Residue replacements in a nanobody against a glutaredoxin domain protein

The target is a glutaredoxin domain-containing protein from the yeast family Saccharomycetaceae. The site spans a helical face of mixed polar and hydrophobic side chains, a largely hydrophobic strand and nearby loops.

Target sequence: MVSQETINHVKDLINEKDVFVASKSYCPYSKAALNTLFTELNVPTSKALVLQVNQLPEGSDIQDALLELTGQRTVPNIYIKGKHIGGNDDLQILKQSGKLEKLLEGILE

Starting nanobody sequence: QVQLQESGGGLVQPGGSLRLSCAASGSKFSLSIMGWYRQPPGKQREWVATISRKGSTGYADSVKGRFAISRDNAKNTVYLQMNDLKPEDTAVYYCNALYGLGLSWGQGTQVTVSS

This is the structural model for those sequences.
Amino acid sequence: MVSQETINHVKDLINEKDVFVASKSYCPYSKAALNTLFTELNVPTSKALVLQVNQLPEGSDIQDALLELTGQRTVPNIYIKGKHIGGNDDLQILKQSGKLEKLLEGILE
Amino acid sequence: QVQLQESGGGLVQPGGSLRLSCAASGSKFSLSIMGWYRQPPGKQREWVATISRKGSTGYADSVKGRFAISRDNAKNTVYLQMNDLKPEDTAVYYCNALYGLGLSWGQGTQVTVSS
Repeated sequence: MVSQETINHVKDLINEKDVFVASKSYCPYSKAALNTLFTELNVPTSKALVLQVNQLPEGSDIQDALLELTGQRTVPNIYIKGKHIGGNDDLQILKQSGKLEKLLEGILE
Repeated sequence: QVQLQESGGGLVQPGGSLRLSCAASGSKFSLSIMGWYRQPPGKQREWVATISRKGSTGYADSVKGRFAISRDNAKNTVYLQMNDLKPEDTAVYYCNALYGLGLSWGQGTQVTVSS
């Protein structure tokens, strides 16, 4: 059971930076999403927050809050400019259509 | 690279209070979330409290109403005020900070609650 306090906390984290990703360090889909954002497209790390939820004791509580907020508990769980993008498949579709670069305008410099 | 140093641990009687501090250094400040965790003897590290840059907080149920997390962004420091301490609070307390893709942990400070 996730508390409203935890949900509000996660909302703050989602909106603190231009890019938010909940990730697990061993997850191939999380790794692919991070590679696309930070290596291929060069999103500045100063404009992002990545939570490796497998490395945080409260990681499951964070995933429960994300489930409540979005309907998605799985990783990667991606927000850009406060908007829920989804998982890695959703991110790659946006990239293939060119819409991801457009969404990242002002972030990439 | 962010470096974290905890202080303020010690021996205290049940019902007593301690205030832990954790200072961050090594970068211009863009720490998003800072937190306190603890590892009781023979147990895994567990979450105690976290605080966002804007000051929103989260607490484990076992410490709600007794512990208060705060931060001073100008000093790059997070604090944990621990009141009404119980023997079950005995642990090594660690702070952490998340920033961009990074996560840094401190070395820990011992808190012992014993009569």

No binder here has been made or tested, and all structures and binding effects are predictions. Numbering runs sequentially along each chain rather than by an antibody scheme, and residues belong to the binder unless marked as the target's.

At the start, Ile33 in CDR1 rests against target Leu13. In CDR2, Thr50 hydrogen-bonds to target His9, and Ser56 to target His9 and Asp12. Leu101 in CDR3 covers a patch formed by target Phe38, Thr45 and Val50. From the framework, Tyr37 and Trp47 meet target Glu58, while Lys64 forms a salt bridge with target Glu5.

1. The predicted effect of Arg53Lys on binding is strongly unfavorable. Arg53 in CDR2 only grazes target Glu16, yet with lysine the binder cannot be placed reliably. The positive charge is preserved, and so slight a contact does not explain the loss.

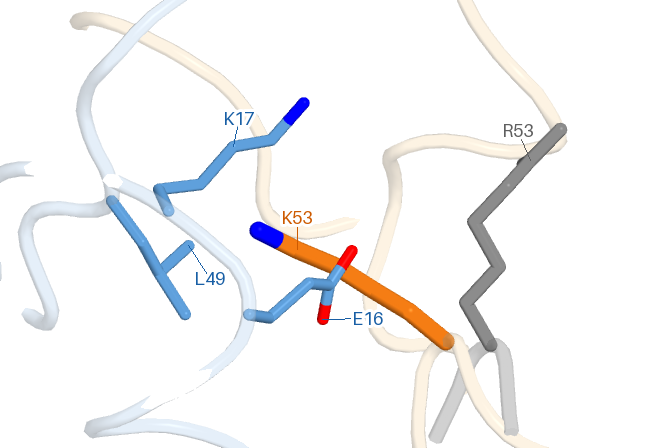
Arg53Lys near target Glu16, Lys17 and Leu49, with the old side chain gray, the new one orange and target residues blue. In every panel, a dashed line is a polar contact in that particular model; the discussion ignores those that don't recur across predictions.

2. For Ser52Lys, the computed binding outlook is very poor. Ser52 in CDR2 lightly touches target His9 and Leu13, and the variant has no dependable pose. A long, charged side chain may not fit there. The starting design remains the running best.

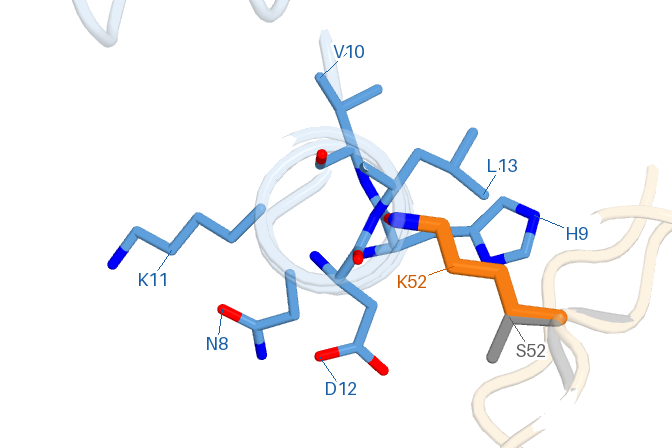
Ser52Lys beside target His9, Asp12 and Leu13.

3. Against the running best, Leu31Ile/Ile33Leu/Gly58Ala is predicted to bind far better. Leu33 keeps the contact with target Leu13 and adds target His9. In CDR2, Ala58 settles against target Glu5 and His9, where glycine only brushed the former. Position 31 makes no lasting contact either way. Hydrogen bonds also appear from Ser30 to target Lys17 and from the Tyr59 backbone to target Glu5. Leucine's different branching and alanine's methyl plausibly fill space along the helix, though no replacement is isolated. All three carry forward.

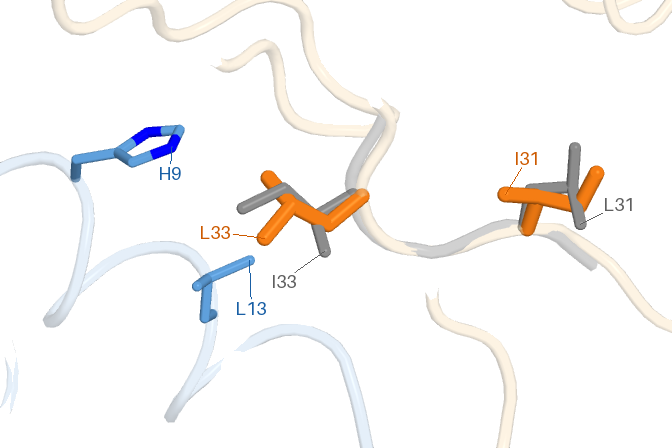
Ile33Leu and Leu31Ile with target His9 and Leu13.

4. Ser30Glu/Leu33Thr leaves the nanobody a much weaker binder in the prediction. No credible pose remains. These CDR1 replacements remove the hydroxyl bonded to target Lys17 and put a shorter, polar side chain where leucine met target His9 and Leu13. Either could be responsible.

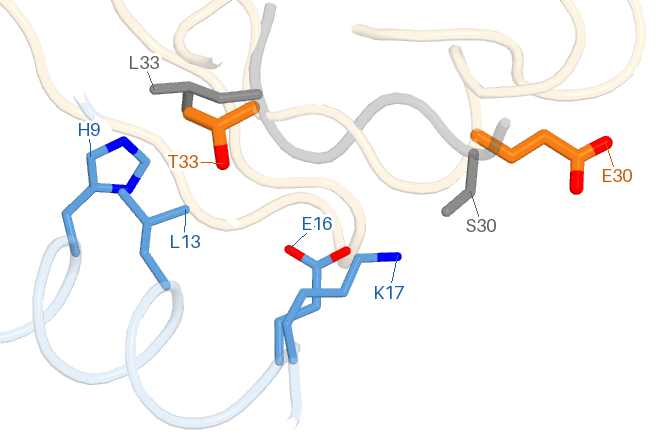
Leu33Thr and Ser30Glu with target His9, Leu13, Glu16 and Lys17.

5. With Ser32Asp, predicted binding comes out stronger than for the running best. This CDR1 position trades a hydrogen bond to target Glu16 for a salt bridge with target Lys17, and still leans on target Leu49. Ser52 and Lys54 now engage target Glu16, while Ser30 lets go of target Lys17 and Thr50 of target His9. The charge pairing and new contacts appear to outweigh those losses, and Asp32 is kept.

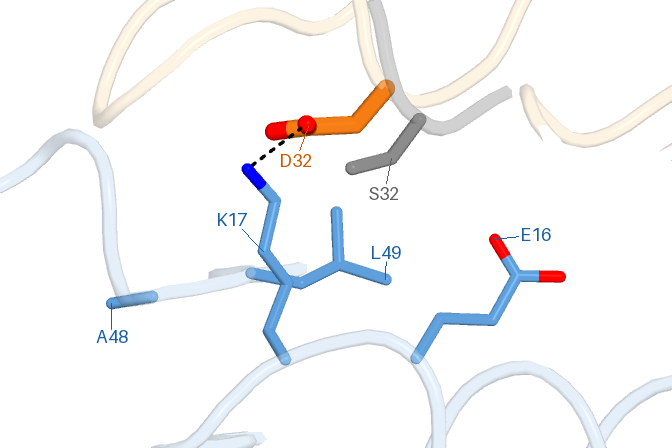
Ser32Asp among target Glu16, Lys17, Ala48 and Leu49.

6. Consider Leu33Phe/Ser52Asp/Ala58Ser, which is expected to hurt binding badly. The binder finds no convincing placement. Phenylalanine may crowd target Leu13, aspartate may repel target Glu16 where serine bonded to it, and Ser58 adds polarity against target Glu5 and His9. The round cannot separate these possibilities.

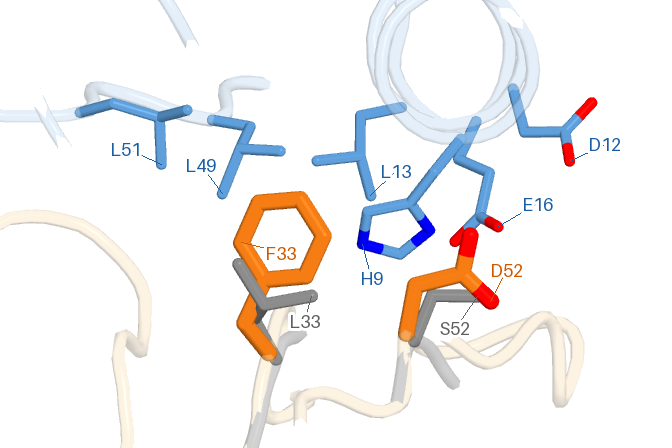
Leu33Phe and Ser52Asp facing target His9, Asp12, Leu13 and Glu16.

7. The modelled effect of Leu33Asp/Leu98Ile on binding is severely unfavorable. The pose becomes uncertain. Leu98 in CDR3 only skims target Val50 and Leu51, so the likelier cause is a charge at position 33 against hydrophobic target Leu13, since burying a carboxylate is costly.

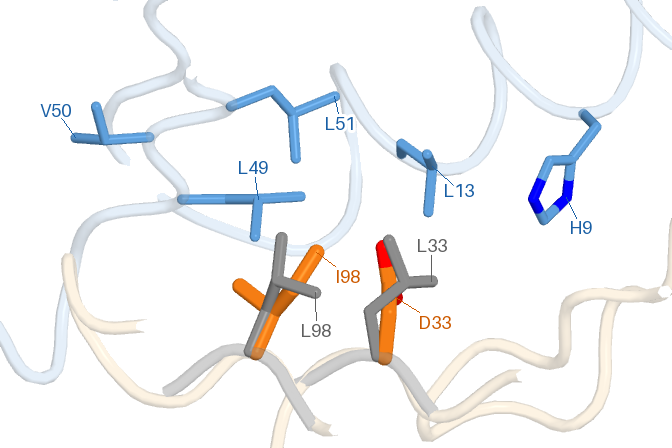
Leu98Ile and Leu33Asp with target Leu13, Leu49, Val50 and Leu51.

8. The predicted binding outlook for Arg53Lys/Ser56Asn is strongly negative. The binder shifts, and neither new CDR2 residue holds a contact, so the bonds from Ser56 to target His9 and Asp12 are gone. Lys53 was already damaging alone, which leaves asparagine's share unclear.

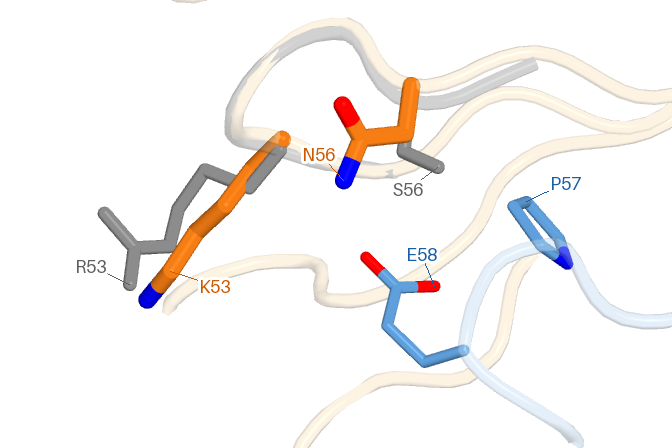
Ser56Asn and Arg53Lys, shown with target Pro57 and Glu58.

9. Compared with the running best, Ser56Asn/Ala58Leu is computed to bind far worse. Leu58 extends its packing to target Thr6, but Asn56 loses serine's hydrogen bonds and merely brushes target Asp12. Ser52 and Lys54 also release target Glu16. The larger side chains may push CDR2 away from its polar partners.

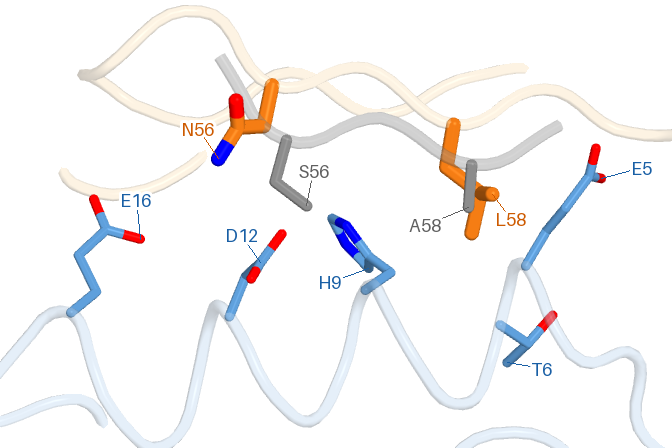
Ala58Leu and Ser56Asn along target Glu5, Thr6, His9 and Asp12.

10. Ala58Thr/Leu98Thr/Leu101Ile leaves a binder of about equal predicted strength. Thr58 still lies against target Glu5 and His9, Thr98 stays at the fringe of the target strand, and Ile101 covers the same patch as leucine. A backbone hydrogen bond forms between Gly100 and target Val50 without a net gain, so the set is not adopted.

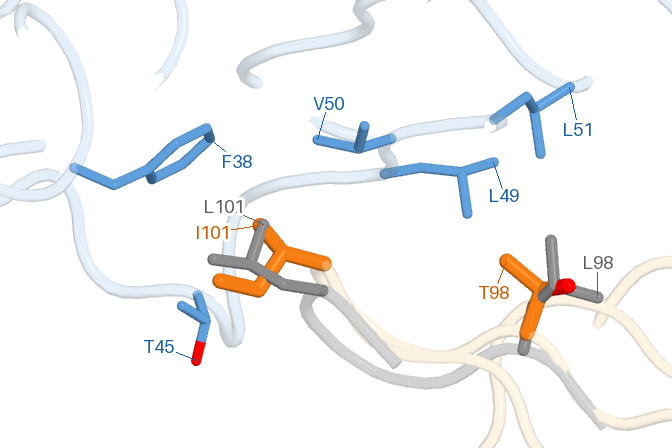
Leu101Ile and Leu98Thr with target Phe38, Thr45, Val50 and Leu51.

11. With Arg53Ser/Leu101His, modelled binding comes out weaker than for the running best. Ser53 gains a hydrogen bond to target Glu16, and His101 retains contact with target Phe38, Thr45 and Val50. The polar imidazole may suit this mostly hydrophobic patch less well, although losing arginine could also matter.

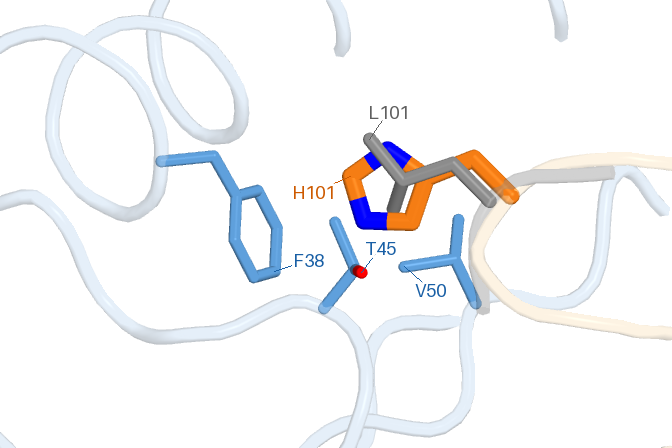
Leu101His beside target Phe38, Thr45 and Val50.

12. Take Ala58Gln/Gly100Ala, which is predicted to weaken binding greatly. Gln58 meets the same target residues as alanine, but Ser52 loses its bond to target Glu16. In CDR3, Ala100 gives up glycine's light touches on target Ala48 and Val50. Added bulk at either position may disturb how the loops sit.

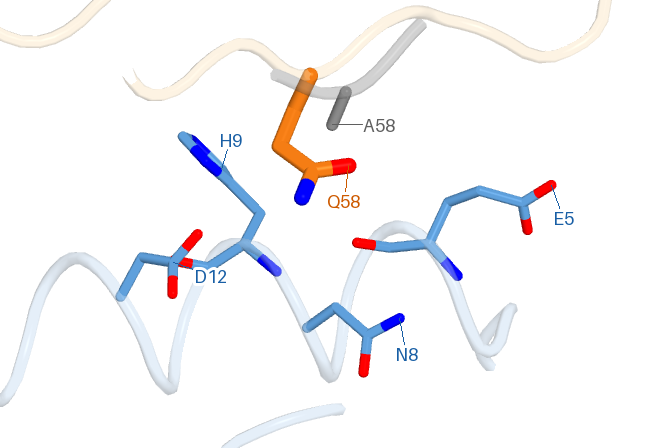
Ala58Gln near target Glu5, Asn8, His9 and Asp12.

13. The expected effect of Asp32Gly/Ser56Glu/Gly100Phe on binding is highly unfavorable. No trustworthy pose emerges. Gly32 cannot form the salt bridge to target Lys17, Glu56 would bring a like charge toward target Asp12, and Phe100 adds a ring near the target strand. Any of these may contribute.

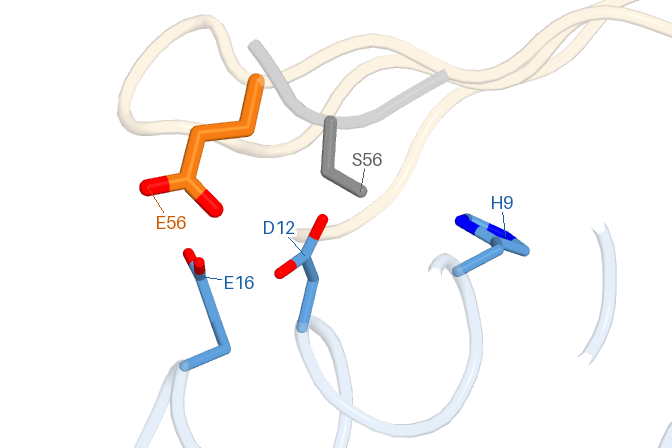
Ser56Glu with target His9, Asp12 and Glu16.

14. For Ser52Tyr, the modelled binding outlook is decidedly poor, far below the running best. Tyrosine hydrogen-bonds to target His9 and spreads over target Asp12, Leu13 and Glu16. However, serine's bond to target Glu16 disappears, along with the Lys54 contact and the Ser56 hydrogen bonds. New contacts apparently cannot repay this disruption, and, as in round 2, the position seems to need a small residue.

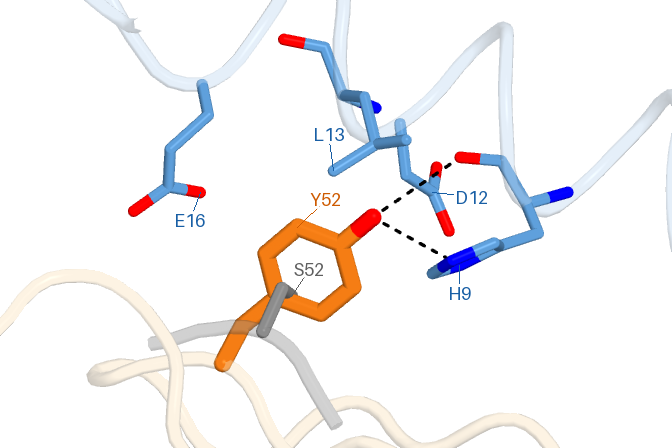
Ser52Tyr beside target His9, Asp12, Leu13 and Glu16.

15. Relative to the running best, Ser56Ile/Tyr59Trp/Leu101Phe has far worse predicted binding. Ile56 touches target Asp12 but has no hydroxyl for hydrogen bonding, and Lys54 leaves target Glu16. Trp59 and Phe101 keep their predecessors' contacts, which makes position 56 the leading suspect without proving it.

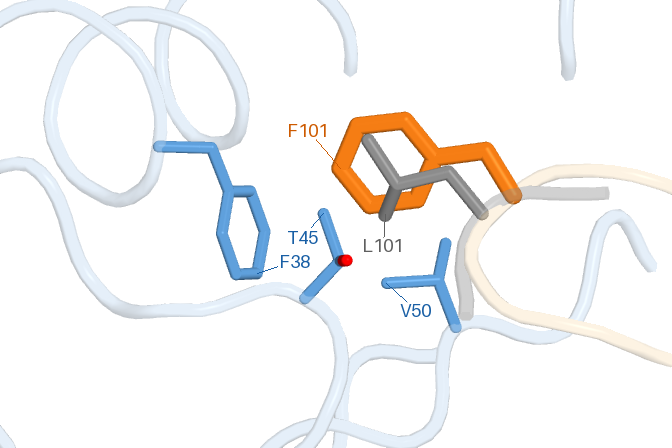
Leu101Phe with target Phe38, Thr45 and Val50.

16. Tyr59Phe leaves computed binding about the same. Either ring at this CDR2 position only grazes target Glu5, suggesting that the hydroxyl is dispensable. Leu33 picks up target Leu49, but the running best is unchanged.

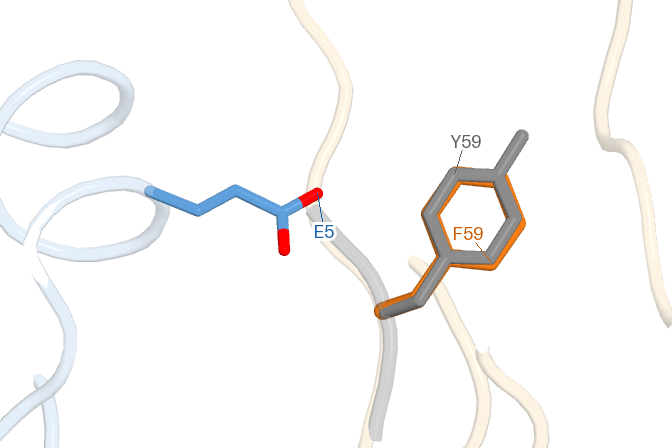
Tyr59Phe near target Glu5.

17. With Leu33Pro/Lys54Leu, predicted binding comes out far weaker. The binder has no well-defined placement. Proline may distort the backbone where leucine met target Leu13, while Leu54 removes a positive charge beside target Glu16.

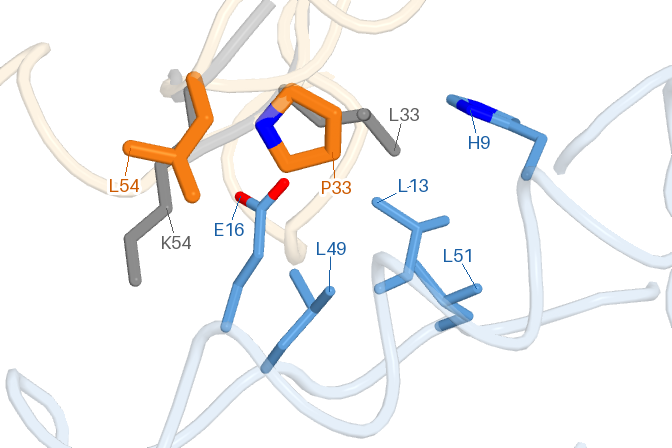
Leu33Pro and Lys54Leu with target His9, Leu13, Glu16 and Leu49.

18. Consider Arg53His/Lys54Arg/Gly100Trp, which is expected to make little difference to binding. The His53 backbone bonds to target Glu16, and Arg54 to the backbone of target Asn15 and Glu16. Trp100 covers target Phe38, Thr45 and Val50, but Leu101 loses the first two, and Ser56 loses its bond to target His9. Gains and losses seem to cancel, and the round 5 design stays.

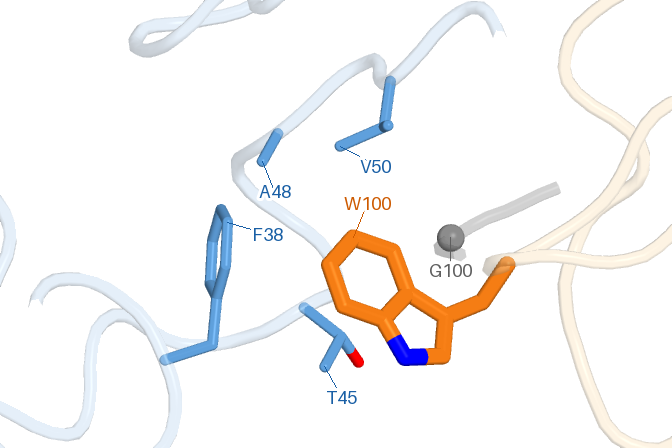
Gly100Trp among target Phe38, Thr45, Ala48 and Val50.

19. Against the running best, Phe29Val/Leu101Ile is predicted to bind better. Position 29 in CDR1 has no persistent contact before or after, and Ile101 keeps target Phe38, Thr45 and Val50. Thr50 regains its bond to target His9, and the Tyr59 backbone its bond to target Glu5. Gly100 pairs with the backbone of target Val50, as in round 10, so beta-branched isoleucine may encourage that strand-like contact. Neither replacement is tested alone, and both are kept.

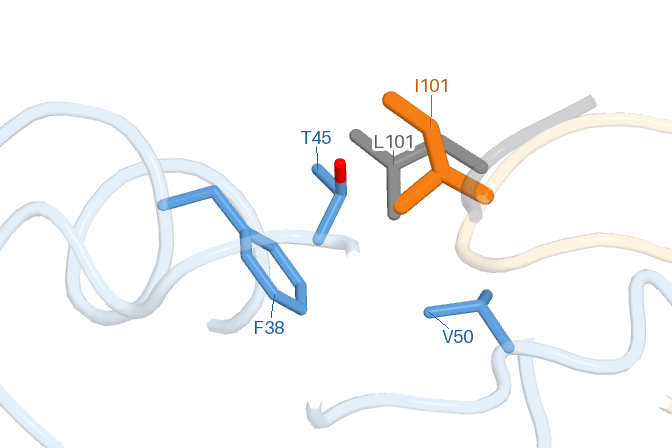
Leu101Ile beside target Phe38, Thr45 and Val50.

The overall best design carries Phe29Val/Leu31Ile/Ser32Asp/Ile33Leu/Gly58Ala/Leu101Ile. It has a confidently modelled interface and far better predicted binding than the start.

Final sequence: QVQLQESGGGLVQPGGSLRLSCAASGSKVSIDLMGWYRQPPGKQREWVATISRKGSTAYADSVKGRFAISRDNAKNTVYLQMNDLKPEDTAVYYCNALYGIGLSWGQGTQVTVSS

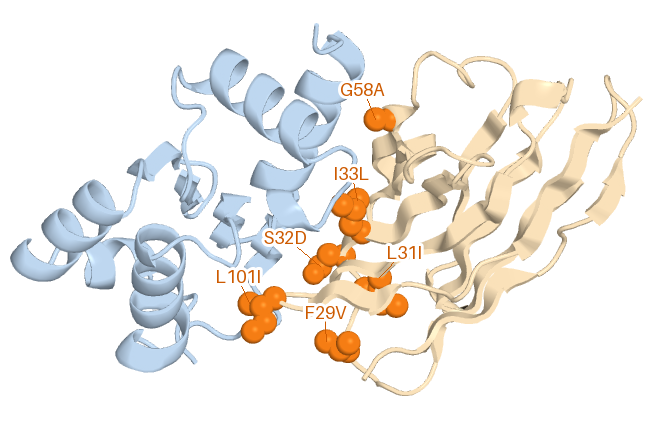
The whole final complex, with the target pale blue, the binder pale orange and side chains that differ from the start as orange spheres.

Along the target's helical face, the predictions favor leucine at binder position 33 against target Leu13, a small residue such as alanine at 58 against target Glu5 and His9, and aspartate at 32 to pair with target Lys17. They favor serines at 52 and 56 for hydrogen bonds to target Glu16, His9 and Asp12. In CDR3, they favor an aliphatic residue at 101 on target Phe38, Thr45 and Val50, with Gly100 bonding to the strand. The framework contacts with target Glu5, Pro57 and Glu58 persist, but the residues making them are never varied.

The predictions argue most directly against long or bulky residues at 52 and lysine at 53. Every variant that replaces Leu33 or Ser56 also fares far worse, though always alongside other replacements. On this target, they favor modest changes in shape and charge that preserve the CDR2 hydrogen bonds over large side chains that simply touch more surface.